# A nanobody against an Archaeoglobus cytoplasmic protein

The target, a cytoplasmic protein from Archaeoglobus or one domain of it: MGEKFAIFLFTDEEMCMVHAFLYVKELNEKGIEAKLILEGKATAVPKLYADGKGLVGKWYSVAKENGWIDCTCKACSAVTGSLEAAEKEGLRICSDLNGHVSMEKYVSQGYRIIVL

The starting nanobody, numbered sequentially along its chain: QVQLVESGGGLVQAGGSLRLACIASGRSISNYPVAWFRQAPGKEREFVAAIYEDEDDTYYGESVKGRFTISRDNAKNTVYLQMNRLKPEDTAVYFCAAALGSPSYYNYEKHYNFWGQGTQVTVSS

Modelled complex:
């Protein structure tokens, strides 16, 4: 019975984003399943950091390559102008809660929820 | 293991339509993402379309959006690519691929574990 985590990242504050990437990295590397969901202002990450530059871009690139990002929110991506960028990055877009990402979907699968 | 076989390729005039099928055997792929990629001579292989376990969870490359439709028939263990309004630039070998996980980056070839042999699509002007 392994614990597993779904990390919902809402903020675009750099230190918070970097830690979210580092936490999902640490957990997966230690054999604890964790996945990151881009929400709110963090849906801008595929738009602003696809080039892998800067501290956020570095850790985004690592999370992308390792498959630790589960999806990005459709409605929030529309608000941040990031839908085209998410599509260009090839990132799955979720909309199963009135255009947003369902949290219950993860809870029913046994994920513990972390919101940042 | 999963074996994937593409069918439905051929020669068609510009403006025409073709339907490709990706038929899986050995194991059900109903719960796994399936994607189509294509490669024209002298070009890098490019993402065409992907479908996840939910039949409405579909994604398309920019050059084919609005013209191609991906679908699945889980009873037949088959994924289809309907290609409409074909253009000469759609000429390529089309490959289907399946991922045993559920990768969030549907256009990343390295996340797909099984690949078909490819089927040629040629669009003449």
């Amino acid at each position: 019975m392994g614990e597993k985590f779904a990390i919902f990242l809402f903020t675009d504050e750099e230190m918070c984003m970097v830690h979210a990437f580092l936490y999902v990295k640490e957990l997966n590397e230690k054999g604890i399943e964790a996945k990151l969901i881009l929400e709110g202002k963090a849906t801008a990450v595929p738009k602003l950091y696809a080039d892998g530059k800067g501290l956020v871009g570095k850790w985004y690139s690592v999370a992308k390559e390792n498959g630790w990002i589960d999806c990005t929110c459709k409605a929030c991506s529309a608000v941040t102008g990031s839908l085209e960028a998410a599509e260009k990055e090839g990132l799955r877009i979720c909309s199963d809660l009135n255009g947003h990402v369902s949290m219950e979907k993860y809870v029913s699968q046994g994920y513990r929820i972390i919101v940042l | 293991q999963v074996q994937l076989v593409e069918s439905g390729g051929g020669l068609v005039q510009a403006g025409g339509s073709l339907r490709l099928a990706c038929i899986a055997s050995g194991r059900s792929i109903s719960n796994y993402p399936v994607a189509w990629f294509r490669q024209a001579p002298g070009k890098e292989r490019e993402f065409v379309a992907a479908i996840y376990e939910d039949e409405d969870d579909t994604y398309y490359g920019e050059s084919v959006k609005g013209r191609f439709t991906i679908s699945r028939d889980n009873a037949k263990n088959t994924v289809y690519l309907q290609m409409n309004r074909l253009k000469p630039e759609d000429t390529a070998v089309y490959f289907c691929a399946a991922a045993l996980g559920s990768p969030s980056y549907y256009n990343y070839e390295k996340h797909y574990n099984f690949w078909g042999q490819g089927t040629q699509v040629t669009v003449s002007s």

All structures and effects on binding described here are computed predictions, not measurements.

## Aromatic residues of the binding loops

The Y105L+H111V mutant is predicted to bind less well than the starting design. Neither nanobody settles into a reliable pose, so contacts cannot explain the cost of replacing these CDR3 rings. The start remains the reference, the best design so far, on which each new mutant is built.

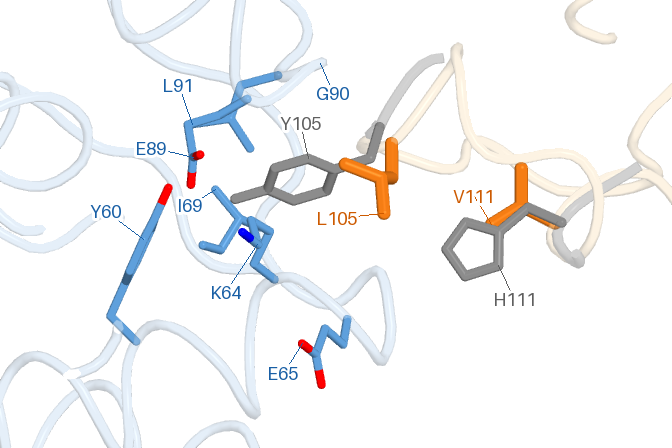
Y105L+H111V near target Tyr60, Lys64, Glu65 and Leu91, with old side chains in gray, new ones in orange and target residues in blue. Here and below, any dashes link polar atoms that lie close in one sampled model; the discussion ignores those that don't recur across predictions.

In CDR2, Y52Q is predicted to impair binding. A flexible amide replaces an aromatic ring, but the pose stays uncertain and no particular contact can be blamed.

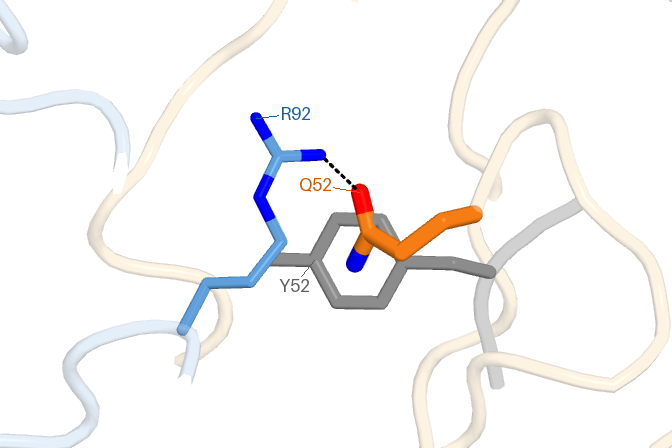
Y52Q beside target Arg92.

Y106R is less likely to bind, by the model. It exchanges a CDR3 ring for a positive charge, again without a dependable pose to interpret.

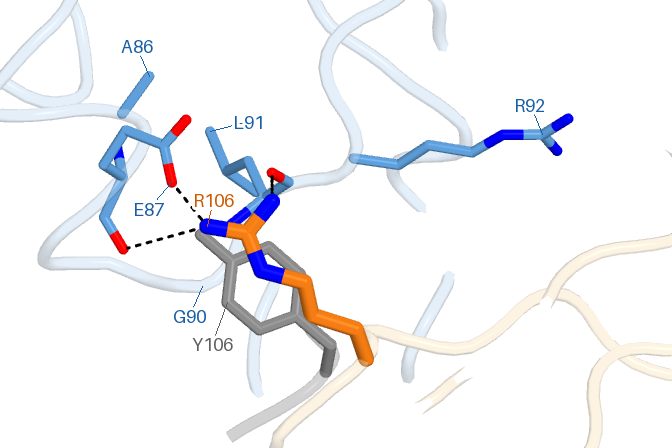
Y106R near target Glu87, Gly90, Leu91 and Arg92.

## CDR3 from position 101 to 106

S102G is predicted to improve binding and becomes the reference. The nanobody now adopts a defined pose, although Gly102 itself makes no consistent contact with the target. Any benefit is probably indirect, perhaps through the backbone freedom that glycine allows.

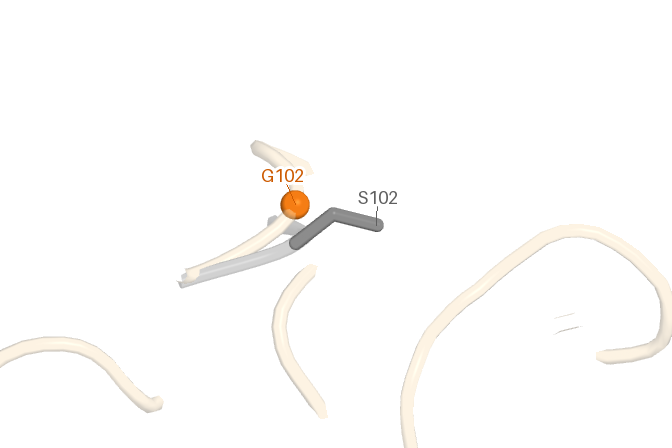
S102G, with no target residue close enough to be drawn.

Next door, G101R is predicted to weaken binding. Neither glycine nor arginine engages the target steadily here, so the contacts leave the loss unexplained.

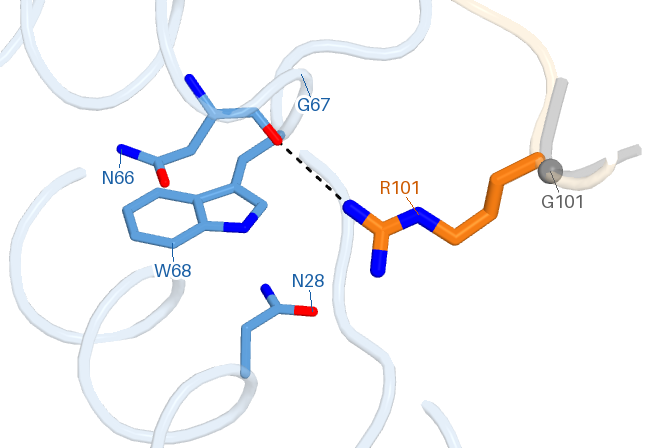
G101R near target Asn28, Asn66, Gly67 and Trp68.

Y105F leaves predicted binding about the same and is not kept. The nanobody's Tyr105 hydrogen-bonds to target Tyr60 and rests against that residue, Lys64, Ile69, Glu89 and Leu91. Phenylalanine gives up the hydrogen bond but preserves the packing and also touches Gly90, suggesting that the hydroxyl contributes little.

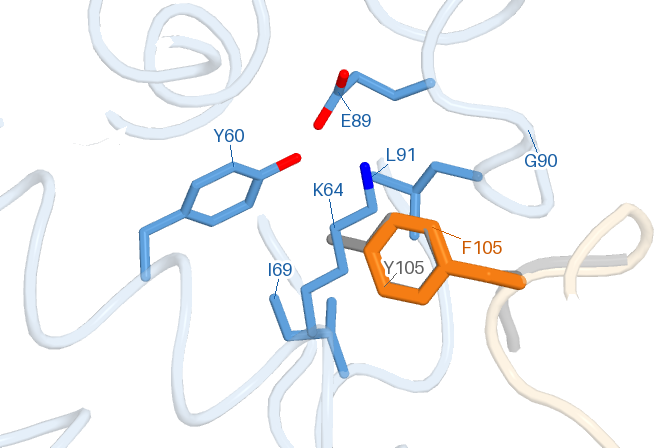
Y105F among target Tyr60, Lys64, Ile69, Glu89 and Leu91.

The model rates Y105M+Y106L far less likely to bind. In the reference, Tyr106 lies along target Gly90, Leu91 and Arg92 and forms a main-chain hydrogen bond with Gly90. With this ring and that of Tyr105 replaced by aliphatic groups, the pose becomes unreliable. The damage cannot be assigned to either mutation alone.

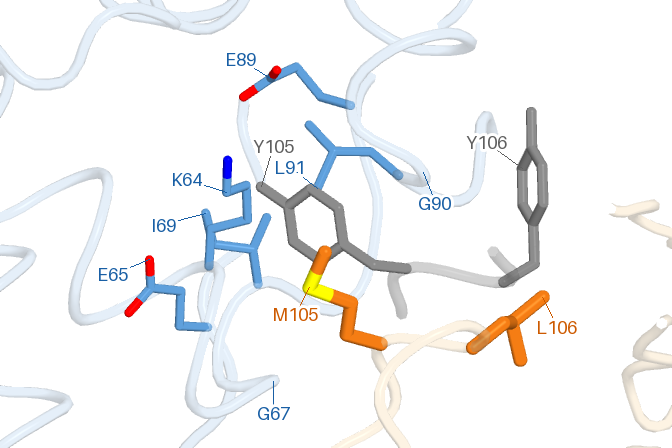
Y105M+Y106L near target Lys64, Ile69, Gly90 and Leu91.

S104G is predicted to improve binding and is carried forward. Ser104 hydrogen-bonds through its side chain to the backbone of target Ile69, touches Asp70 and pairs its main chain with that of Arg92. Gly104 loses the Asp70 contact but bonds backbone to backbone with both Ile69 and Arg92. Removing the side chain apparently lets CDR3 fit closely between these target loops.

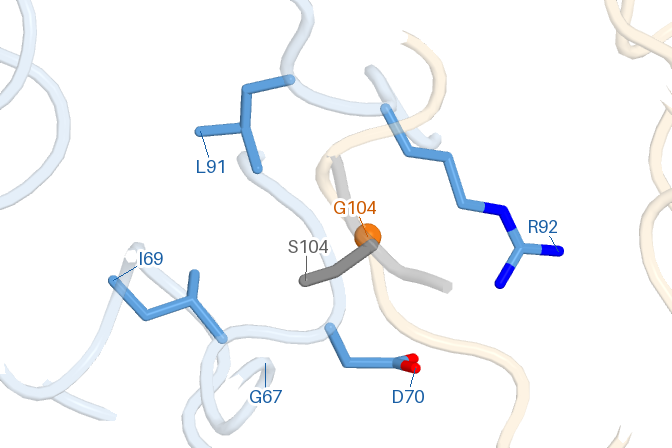
S104G near target Ile69, Asp70 and Arg92.

Y106E is predicted to impair binding severely. The model no longer places the nanobody reliably, and the tyrosine's contacts along target Gly90 to Arg92 cannot be traced. Glutamate might seem a good partner for Arg92, but since arginine at 106 also fares poorly, this site probably favors a broad ring over a charge of either sign.

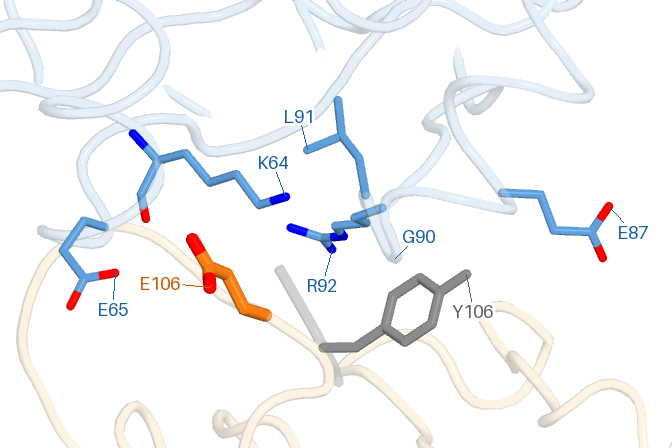
Y106E laid onto the reference pose, near target Glu87, Gly90, Leu91 and Arg92.

## The target helix around Lys64 and Glu65

Y105V+Y108R is much less likely to bind, by the model. Val105 touches only target Lys64 and Gly90, a fraction of the tyrosine's footprint. Tyr108 lies against target Lys64 and Glu65 and hydrogen-bonds to the latter, whereas Arg108 forms a salt bridge with Glu65 but brings its positive charge close to Lys64.

The nanobody also loses the Gly104 backbone bonds and the contact of His111 with target Gly67. Charge repulsion, lost packing or both may have displaced the loop.

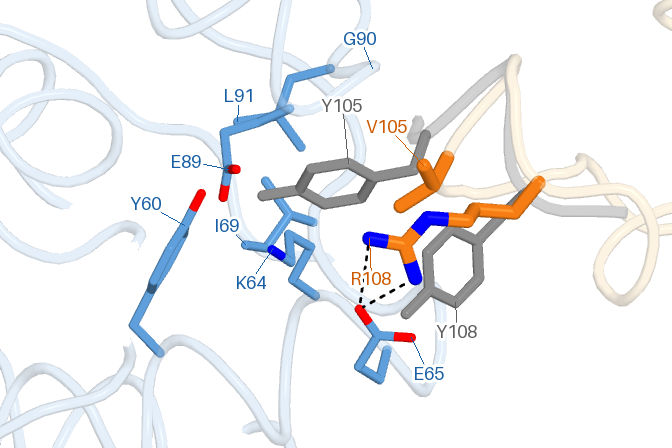
Y105V+Y108R near target Tyr60, Lys64, Glu65 and Gly90.

For K110N+H111T, the prediction is a large loss of binding. Lys110 forms a salt bridge with target Glu65, while His111 hydrogen-bonds to the backbone of Glu65 and leans on Gly67. Neither replacement keeps a stable contact. The shorter side chains plausibly fail to reach the end of the helix, though their separate effects are unknown.

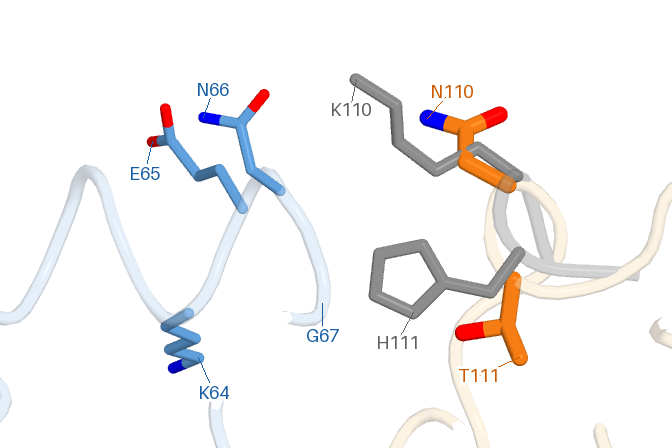
K110N+H111T near target Lys64, Glu65, Asn66 and Gly67.

Y108I is predicted to improve binding and joins the reference. Isoleucine gives up the tyrosine's packing and hydrogen bond with target Glu65, retaining only the contact with Lys64. A compact hydrophobic group may sit well against the lysine's hydrocarbon stem, but the contacts alone do not account for the gain.

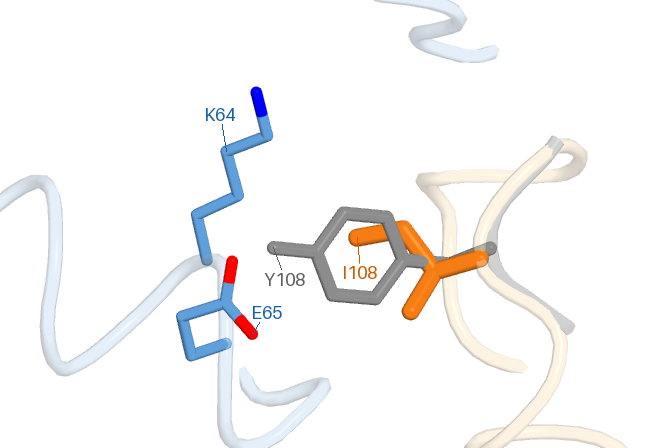
Y108I beside target Lys64 and Glu65.

## The target loops around Ile69 and Arg92

G104D is predicted to be highly damaging to binding. The well-defined pose disappears, and with it the glycine's backbone pairing with target Ile69 and Arg92. Aspartate probably crowds a site where even serine does less well than glycine, and it would bring a negative charge near target Asp70.

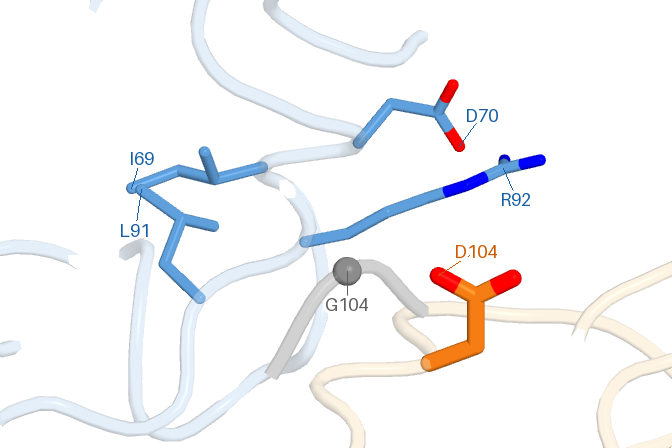
G104D laid onto the reference pose, near target Ile69, Asp70 and Arg92.

In CDR2, E53Y makes no appreciable difference to predicted binding, so Glu53 stays. Its salt bridge with target Arg92 gives way to tyrosine packing against the same residue. Arginine can partner either a carboxylate or an aromatic face, and here the two appear interchangeable.

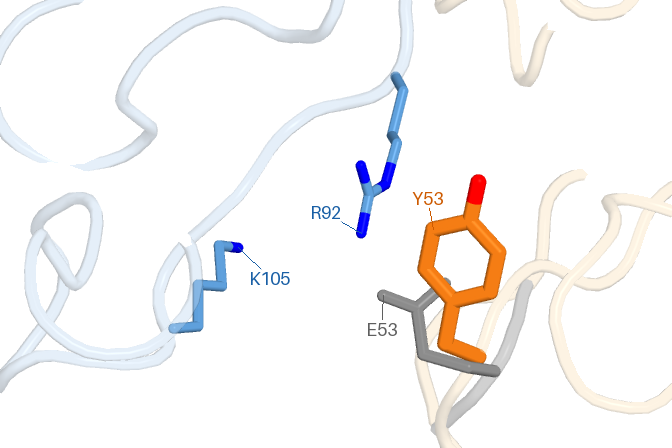
E53Y near target Arg92 and Lys105.

D57N+G104P is far less likely to bind, by the model, and has no dependable pose. Asparagine removes the charge behind the salt bridge from Asp57 to target Arg92. Proline restricts the backbone at 104 and lacks the amide hydrogen that glycine can donate. Either could matter, and this mutant does not separate them.

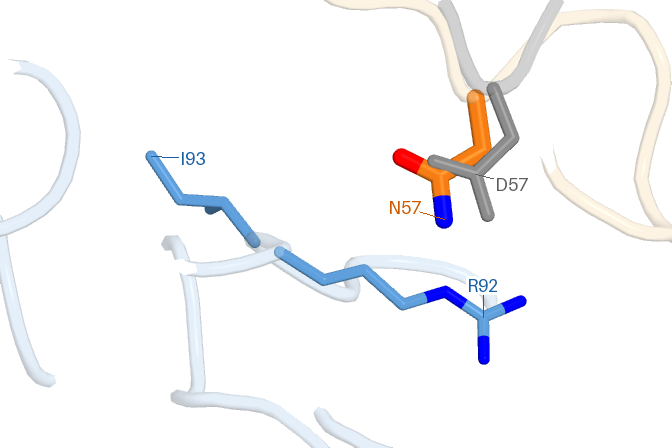
D57N laid onto the reference pose, near target Arg92 and Ile93.

Y52L is predicted to impair binding sharply. Leucine still touches target Arg92, as the tyrosine does, but CDR3 suffers: Pro103 loses its contact with target Gly67, Gly104 its backbone bond to Ile69, and His111 its hydrogen bond to the Gly67 backbone. Together with Y52Q, this suggests that the ring helps hold the binding loops in position.

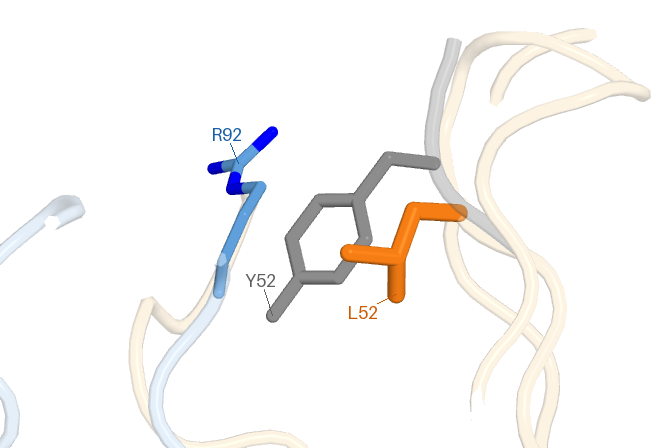
Y52L beside target Arg92.

## CDR3 along the Lys64 to Asp70 segment

Y105S+H111L is predicted to improve binding and becomes the reference. Ser105 trades the tyrosine's broad packing and its bond to target Tyr60 for a hydrogen bond to the backbone of Lys64. Leu111 gives up the histidine's hydrogen bonds to the backbone of target Lys64, Glu65 and Gly67, and instead nestles against Asn66 and Gly67.

Neighboring nanobody residues adjust. Tyr106 gains a hydrogen bond to the backbone of target Glu87 and Ile108 now touches Glu65, while Lys110 loses its packing and salt bridge with Glu65. The loop seems to reseat itself, and the gain belongs to the pair. Mutants with leucine, methionine or valine at 105 fare worse, but each carries a second mutation, so they do not show that a large ring is required.

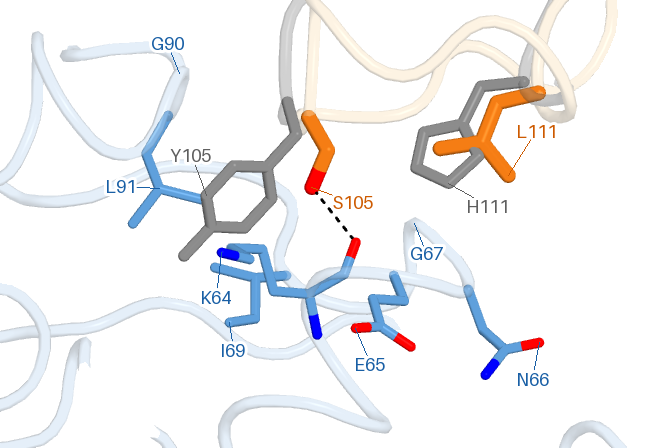
Y105S+H111L near target Lys64, Glu65, Asn66 and Gly67.

The reversion G102S leaves predicted binding essentially unchanged, and Gly102 is retained. Either residue only grazes target Asp70. Glycine's earlier advantage thus seems to depend on context, perhaps fading once other mutations settle the loop.

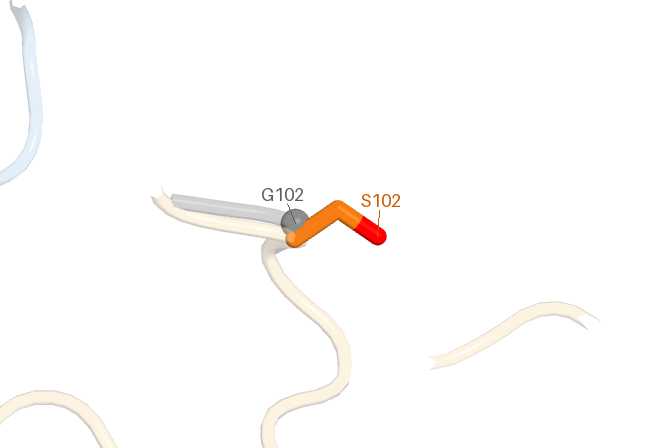
G102S, with no target residue close enough to be drawn.

## The assembled interface

The best design carries S102G+S104G+Y105S+Y108I+H111L. It is far more likely to bind than the start, by the model, and its interface is predicted with confidence.

Its sequence: QVQLVESGGGLVQAGGSLRLACIASGRSISNYPVAWFRQAPGKEREFVAAIYEDEDDTYYGESVKGRFTISRDNAKNTVYLQMNRLKPEDTAVYFCAAALGGPGSYNIEKLYNFWGQGTQVTVSS

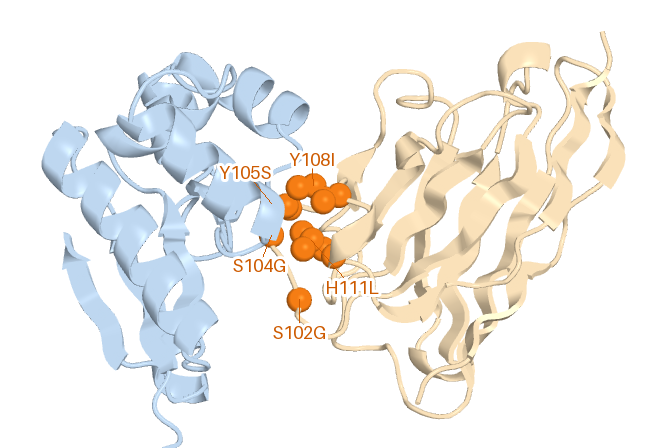
The final complex, with the target in pale blue, the nanobody in pale orange and side chains that differ from the start as orange spheres.

The predictions favor a CDR3 that grips the target's backbone. Glycine suits nanobody position 104, where the main chain pairs with target Ile69 and Arg92. Tyrosine suits 106, covering Gly90 to Arg92 and bonding to the backbone of Glu87 and Gly90. Against the target's Lys64 to Gly67 stretch, the model prefers aliphatic Ile108 and the combination of small, polar Ser105 with hydrophobic Leu111, with Pro103 resting on Gly67.

Target Arg92 is the other focus, surrounded by the nanobody's aromatic Tyr52 and Tyr59 and acidic Glu53 and Asp57. The ring at 52 appears important, whereas 53 accepts an acid or a tyrosine. Nanobody Tyr59 also bonds to the backbone of target Ile93, and framework Lys65 forms a salt bridge with target Glu87, though neither position is tested by mutation.

The predictions argue against added bulk or charge at 104, a charge at 106, arginine at 101 and loss of the ring at 52. Arginine at 108, proline at 104, asparagine at 57 or 110, and valine or threonine at 111 also call for caution, although each is tested only alongside another mutation.